# Interface review of a minibinder against bacterial cytidine deaminase

Target, bacterial cytidine deaminase: MNTTLSFIKLASEIRVKAYAPYSRHRVGACLVTQDDHIFLGVNVENCSFPLGVCAERVAIYKAVSEGYLKFKKLVLVTGNEEISAPCGGCRQVIREFAPDLEIIVANPKNLYKTFFLKDLLPHAFSPESYLKGQDPSS

Starting binder: SSSELLEEMMELFQKMLEAVKNKDEEAFKKAAEEMVEKDPDMENFAEIALEMFEDGKEKLLLSLFVVYMRRFYFNNR

All structures here were predicted, and every effect on binding is a model's judgment of the interface rather than a measurement.

## The hydrophobic center and its polar rim

The first variant was I48V+L60Y+R71Y. In the starting binder, Ile48 on helix 3 lay against the target's Ser6 and Leu10. On binder helix 4, Leu60 covered target Phe7, Asp36 and Ile38, and Arg71 formed a salt bridge with target Glu13. The variant was expected to be a much weaker binder, and the starting design remained the parent sequence. The model could not place the variant reliably. Crowding at position 60 or the lost charge at 71 may have been responsible.

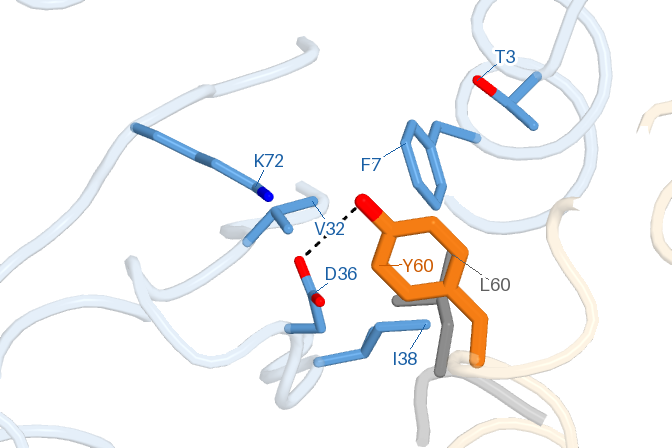
L60Y near target Phe7, Asp36 and Ile38, with the old side chain in gray, the new one in orange and target residues in blue. The close-ups each come from a single predicted structure, whose polar contacts are dashed; the text follows the consensus of the predictions, so the two can differ.

E47D+L64F altered the binder's Glu47, which paired with target Lys9, and Leu64, which sat between target Leu10 and Ile38. By the model, this variant was far less likely to bind. No dependable complex emerged. Aspartate keeps the charge but has less reach, and a rigid phenyl ring may not fit a space that suits leucine.

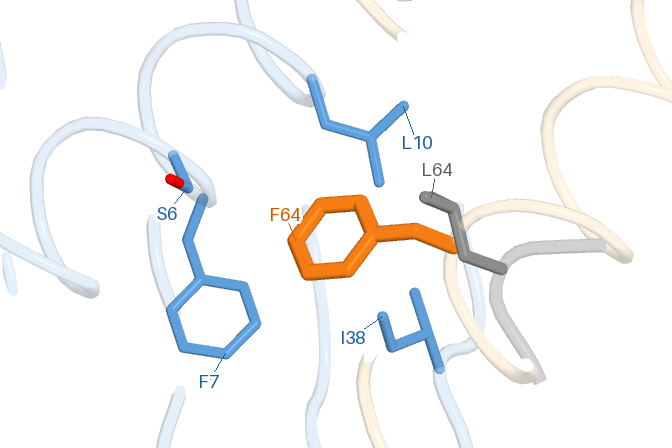
L64F with target Phe7, Leu10 and Ile38.

In E51L+L64R, the binder's Glu51, hydrogen bonded to target Ser6, was replaced along with Leu64, the contact to Leu10 and Ile38. Much weaker binding was predicted, with no clear docking position. A leucine side chain cannot hydrogen bond, and arginine would put a charge among hydrophobic residues, so either substitution could have been costly.

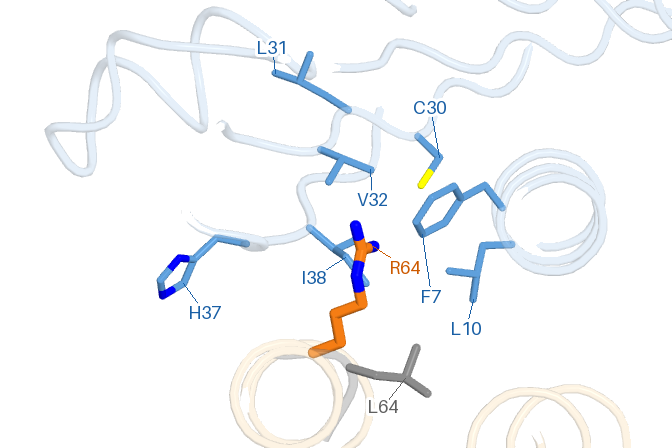
L64R, overlaid on the parent's pose, with target Phe7, Leu10 and Ile38.

N44Q+E51I+L60A changed Asn44, which grazed target Lys9 and Glu13, together with the Ser6 partner Glu51 and the Phe7-facing Leu60. The model rated binding much less likely and left the arrangement uncertain. Isoleucine could not supply the hydrogen bond, and alanine was probably too small to cover Phe7 and Ile38.

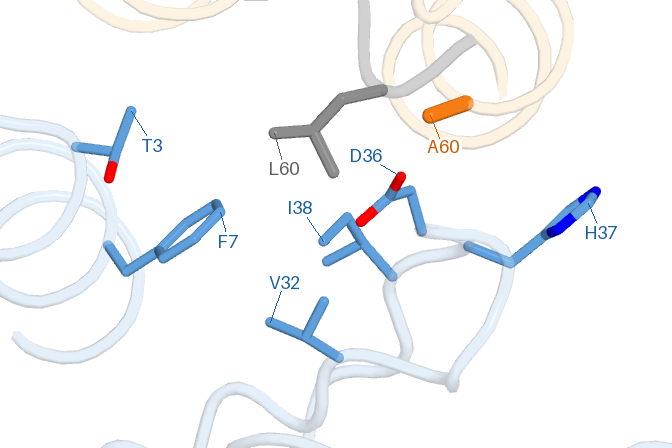
L60A with target Phe7, Asp36 and Ile38.

## Helix 3 and the edge of the target's strand

D41F+E51K replaced the binder's Asp41, only lightly in touch with target Glu13, and reversed the charge of Glu51 beside target Ser6. A much weaker binder was expected, and no trustworthy pose was found. Lys51 may have been repelled by the target's nearby Lys9, though the effect of Phe41 could not be separated out.

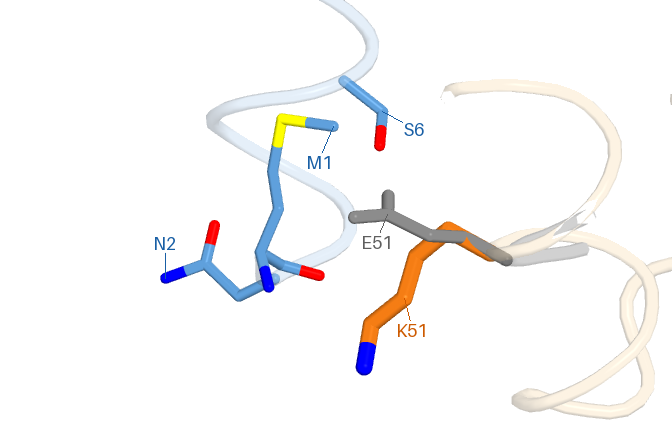
E51K with target Met1, Asn2 and Ser6.

I48L+K59R made conservative substitutions at Ile48, on target Ser6 and Leu10, and Lys59, which brushed Asp35 and Asp36 at the start of a target strand. The chance of binding fell sharply, by the model. Without a settled pose, contacts offered no explanation. Leucine branches farther from the backbone than isoleucine, which might matter in a snug site.

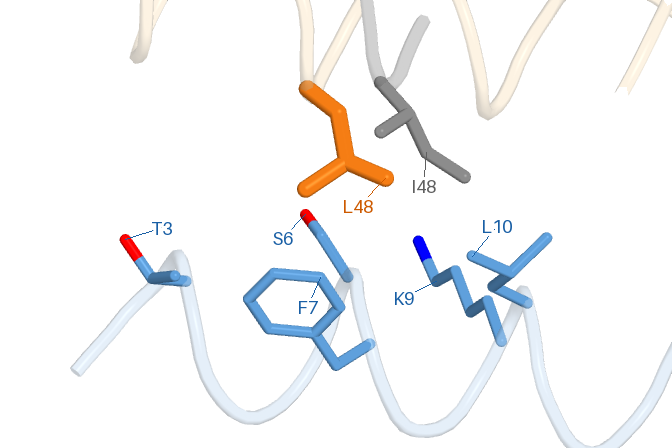
I48L with target Ser6, Lys9 and Leu10.

D41K+L60K put lysines in place of Asp41, at the fringe of target Glu13, and Leu60, over Phe7, Asp36 and Ile38. This variant was expected to bind far more weakly and could not be docked with confidence. Each lysine had an acidic target residue nearby, but any attraction may have been outweighed by placing a charge against Phe7 and Ile38.

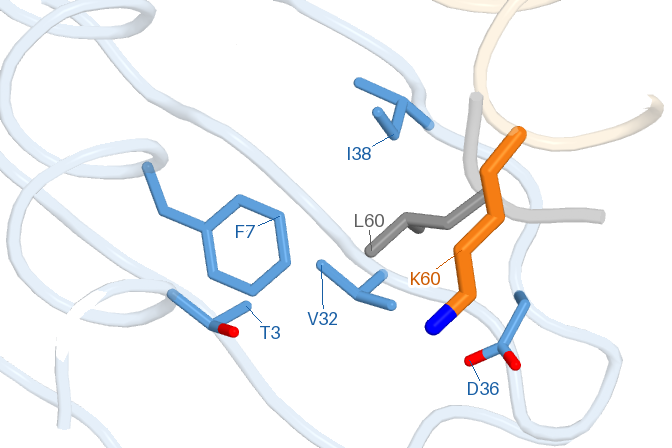
L60K, overlaid on the parent's pose, with target Phe7, Asp36 and Ile38.

With N44H+E51R, the binder exchanged Asn44, loosely beside target Lys9 and Glu13, and the Glu51 that bonded to Ser6. The model judged it much less likely to bind, and its placement was unresolved. Every replacement of Glu51 had removed the carboxylate, suggesting that this group mattered, although none was tested alone.

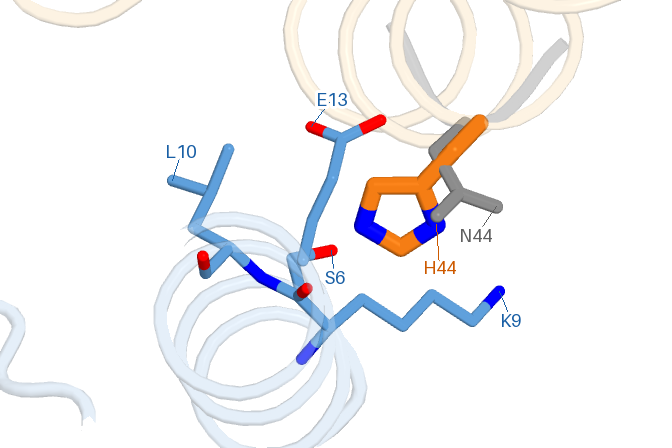
N44H, overlaid on the parent's pose, with target Lys9, Leu10 and Glu13.

D41T+L60Y paired a substitution at Asp41, a marginal neighbor of target Glu13, with tyrosine in the Leu60 site over Phe7 and Ile38. Predicted binding was much weaker, with no reliable complex. Smaller, charged and aromatic residues had now all fared poorly at position 60, consistent with a need for a medium-sized aliphatic side chain.

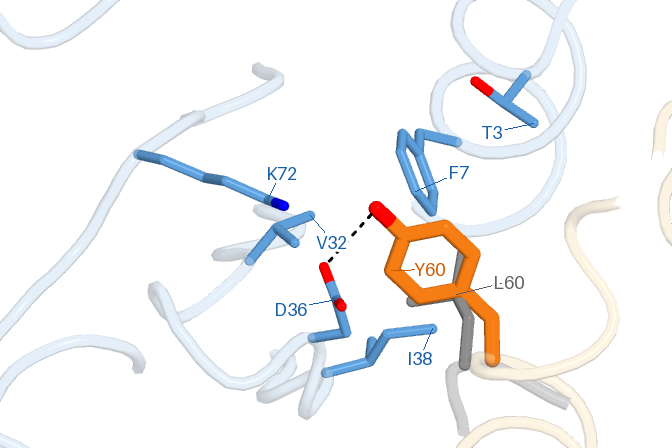
L60Y with target Phe7, Val32, Asp36 and Ile38.

K59N+N75Y changed opposite ends of binder helix 4, where Lys59 skimmed target Asp35 and Asp36 and Asn75 just reached target Lys17. The variant was less likely to bind, by the model, though the drop was smaller than the earlier ones. Its pose was uncertain. Such light contacts explained little, but Lys59 may have offered some attraction to the aspartates.

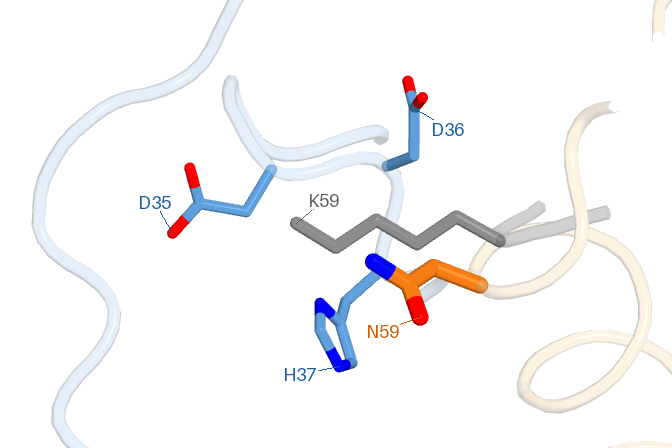
K59N with target Asp35, Asp36 and His37.

I48P+K59R revisited Ile48, against target Ser6 and Leu10, and Lys59, near the target's aspartates. It was expected to be a far weaker binder, and the model settled on no position for it. Proline lacks a backbone NH and probably disturbed helix 3. Arg59 was shared with I48L+K59R, however, and could have contributed to both results.

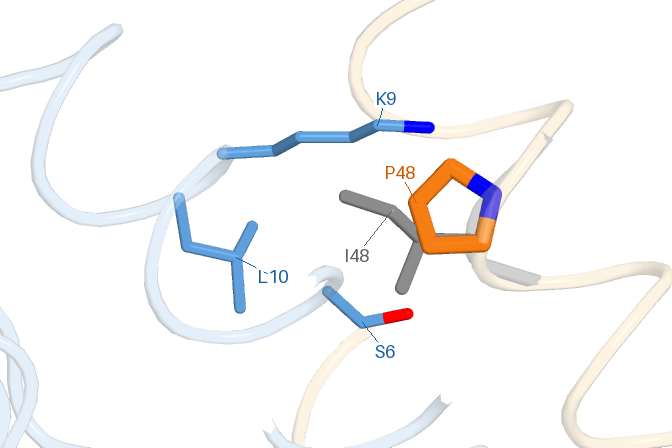
I48P, overlaid on the parent's pose, with target Ser6, Lys9 and Leu10.

## Helix 4 around target Glu13 and Leu40

V67F+R71Y introduced aromatic rings at the binder's Val67, which rested on target Leu40, and Arg71, the salt-bridge partner of Glu13. Binding became much less likely in the model, which gave no credible pose. Phenylalanine may have been too bulky against Leu40, and tyrosine could not replace the charge pairing.

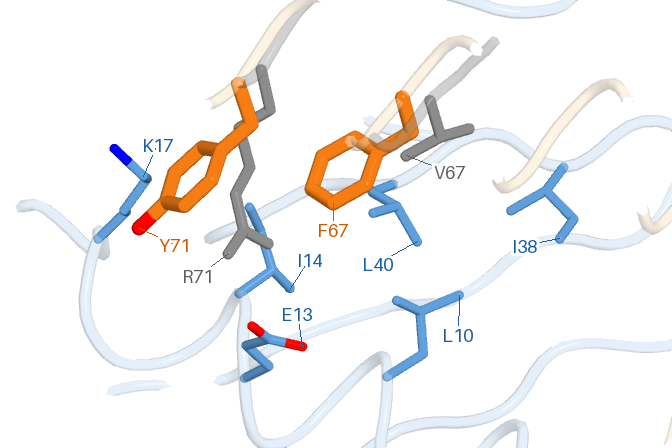
V67F+R71Y with target Glu13, Ile14 and Leu40.

K59N+Y68S altered Lys59, at the edge of target Asp35 and Asp36, and Tyr68, which lay across target Leu10 and Glu13 and hydrogen bonded to the latter. A weaker binder was expected, so the parent sequence was still the starting design. Asn59 kept a faint contact with Asp36, while Ser68 made no consistent contact. Serine has a hydroxyl but probably lacked the reach and packing surface of tyrosine, although Asn59 may have shared the blame.

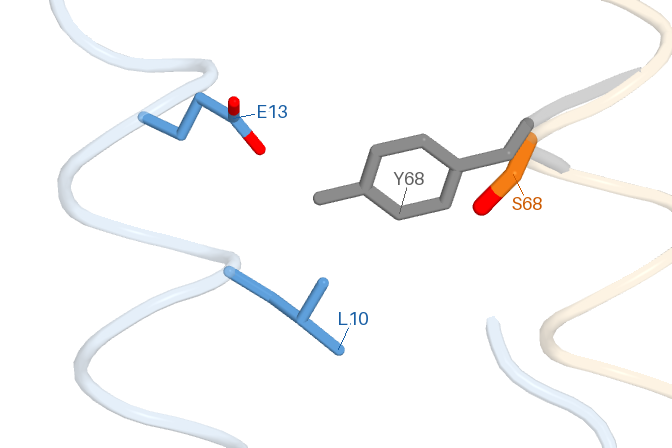
Y68S with target Leu10 and Glu13.

## The face of the target's N-terminal helix

I48V+M52F changed Ile48, on target Ser6 and Leu10, and Met52, a helical turn away and only glancing off target Phe7 and Ile38. The variant was expected to be a stronger binder and became the parent sequence. Val48 held on to Ser6 and Leu10 and also met Lys9, while Phe52 packed against Ser6 and Phe7. The ring plausibly filled space that methionine had covered loosely, with valine leaving it room, but neither substitution was isolated. Valine's presence here suggested that the earlier I48V+L60Y+R71Y had suffered mainly from its tyrosines.

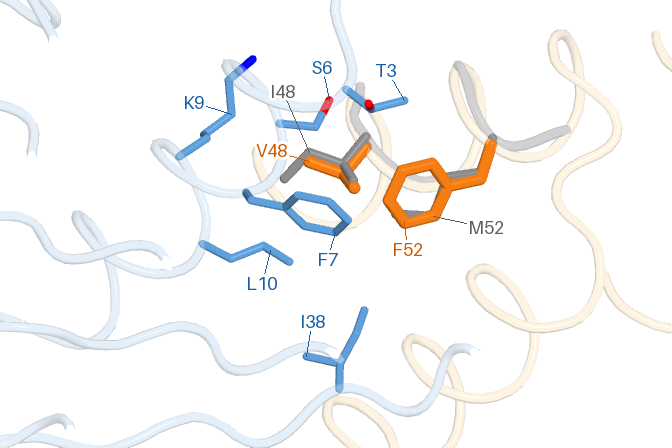
I48V+M52F with target Ser6, Phe7, Lys9 and Leu10.

S2N+N44I replaced the binder's Ser2, on helix 1 with no lasting target contact, and Asn44, which in this parent leaned on target Lys9. By the model, the variant was more likely to bind, and both substitutions were carried forward. Asn2 stayed out of the interface. Ile44 packed on Lys9 and Glu13, and binder Glu51 gained a salt bridge to Lys9. Isoleucine was the likelier contributor, since the carbon stems of charged residues offer a nonpolar surface. The earlier polar residues at 44 were no fair comparison, because those variants had also lost Glu51.

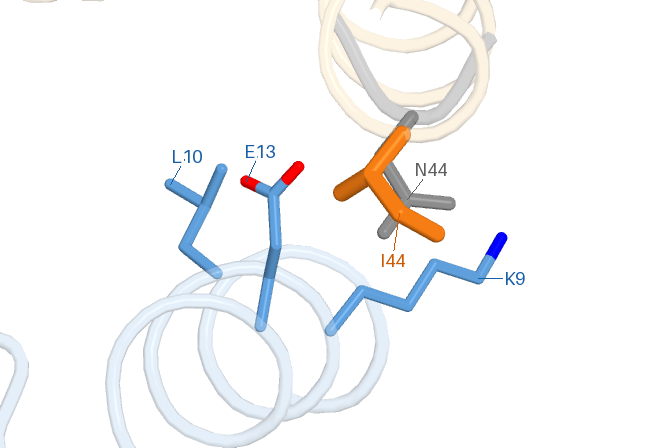
N44I with target Lys9, Leu10 and Glu13.

## The center and flanks of the site

V48T+L60Y+L64D changed Val48, on target Ser6, Lys9 and Leu10, along with Leu60, on Phe7, Asp36 and Ile38, and Leu64, on Leu10 and Ile38. The model expected a much weaker binder, so the parent sequence was kept. No convincing pose remained. Burying aspartate against Leu10 and Ile38 was probably expensive, threonine added polarity to the same patch, and Tyr60 had appeared only in poorly rated variants.

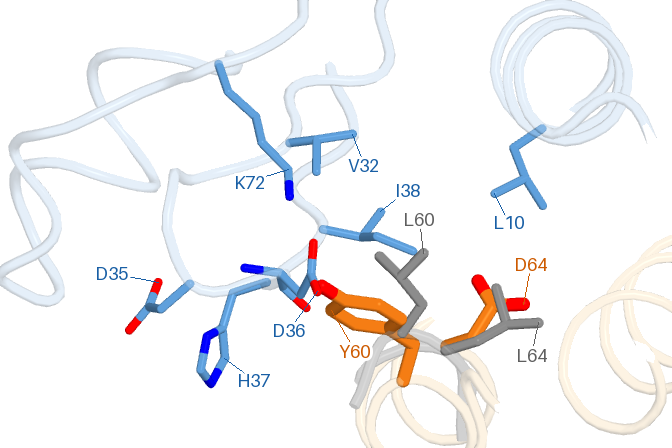
L60Y+L64D, overlaid on the parent's pose, with target Leu10, Asp36 and Ile38.

K30A+M69K+N75E altered Lys30 on binder helix 2 and Met69 and Asn75 on helix 4, none of which steadily touched the target in this parent. Stronger binding was expected, and the variant became the parent sequence. Ala30 and Lys69 still made no regular contact, but Glu75 formed a salt bridge with target Lys17. Binder Arg70 also paired with target Glu66, and binder Arg71 packed on target Ile14. An acid may have suited Lys17 better than asparagine or the earlier tyrosine, though indirect effects from the other substitutions remained possible.

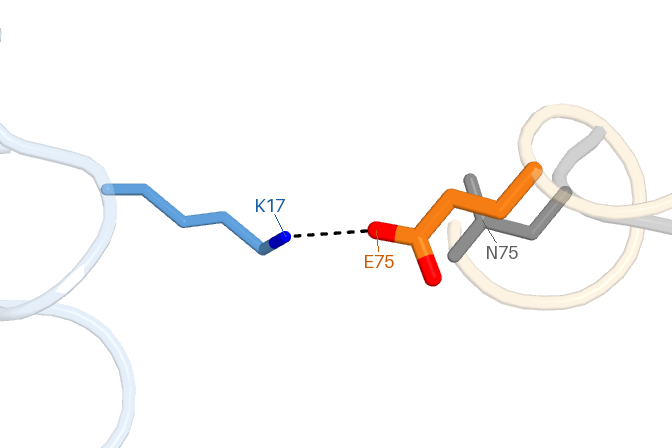
N75E with target Lys17.

## What the target wants from a binder

The best design carried S2N+K30A+N44I+I48V+M52F+M69K+N75E. It had a confidently modelled interface and was expected to be a much stronger binder than the starting design.

Final binder: SNSELLEEMMELFQKMLEAVKNKDEEAFKAAAEEMVEKDPDMEIFAEVALEFFEDGKEKLLLSLFVVYKRRFYFENR

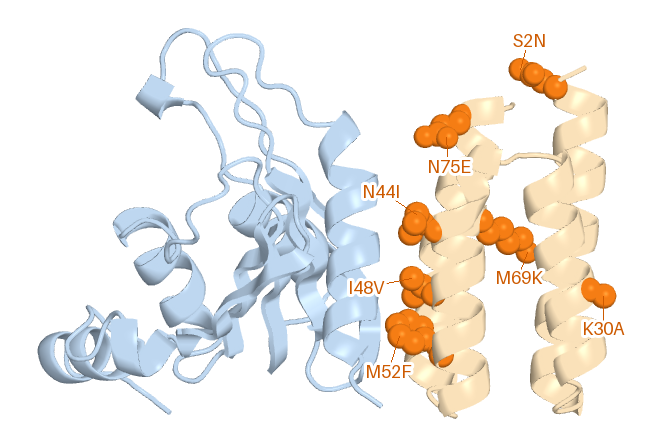
The whole final complex, with the target in pale blue, the binder in pale orange and side chains that differ from the start as orange spheres.

The predictions favored a close-fitting nonpolar center over the target's Phe7, Leu10, Ile38 and Leu40, supplied by leucines at binder positions 60 and 64 and valine at 67. Along the target's N-terminal helix, they favored a compact branched residue at binder position 48, an aromatic ring at 52 and a hydrophobic side chain at 44. Binder Tyr68 combined packing on target Leu10 with a hydrogen bond to Glu13, and binder Ser63 bonded to the backbone of target Ile38.

Around that center, the model preferred complementary charges with long side chains. Binder Glu47 and Glu51 faced target Lys9, with Glu51 also bonding to Ser6. Binder Glu75 met target Lys17, while binder Arg71 and Arg70 met target Glu13 and Glu66, respectively.

The predictions argued against charges or aromatic rings at binder positions 60 and 64, extra bulk at 67, small residues at 60 or 68, proline within helix 3, and loss of the charges at 51 and 71. Because every variant combined substitutions, these preferences were inferences, and the favored variants all left the central leucines intact while adding contacts around them.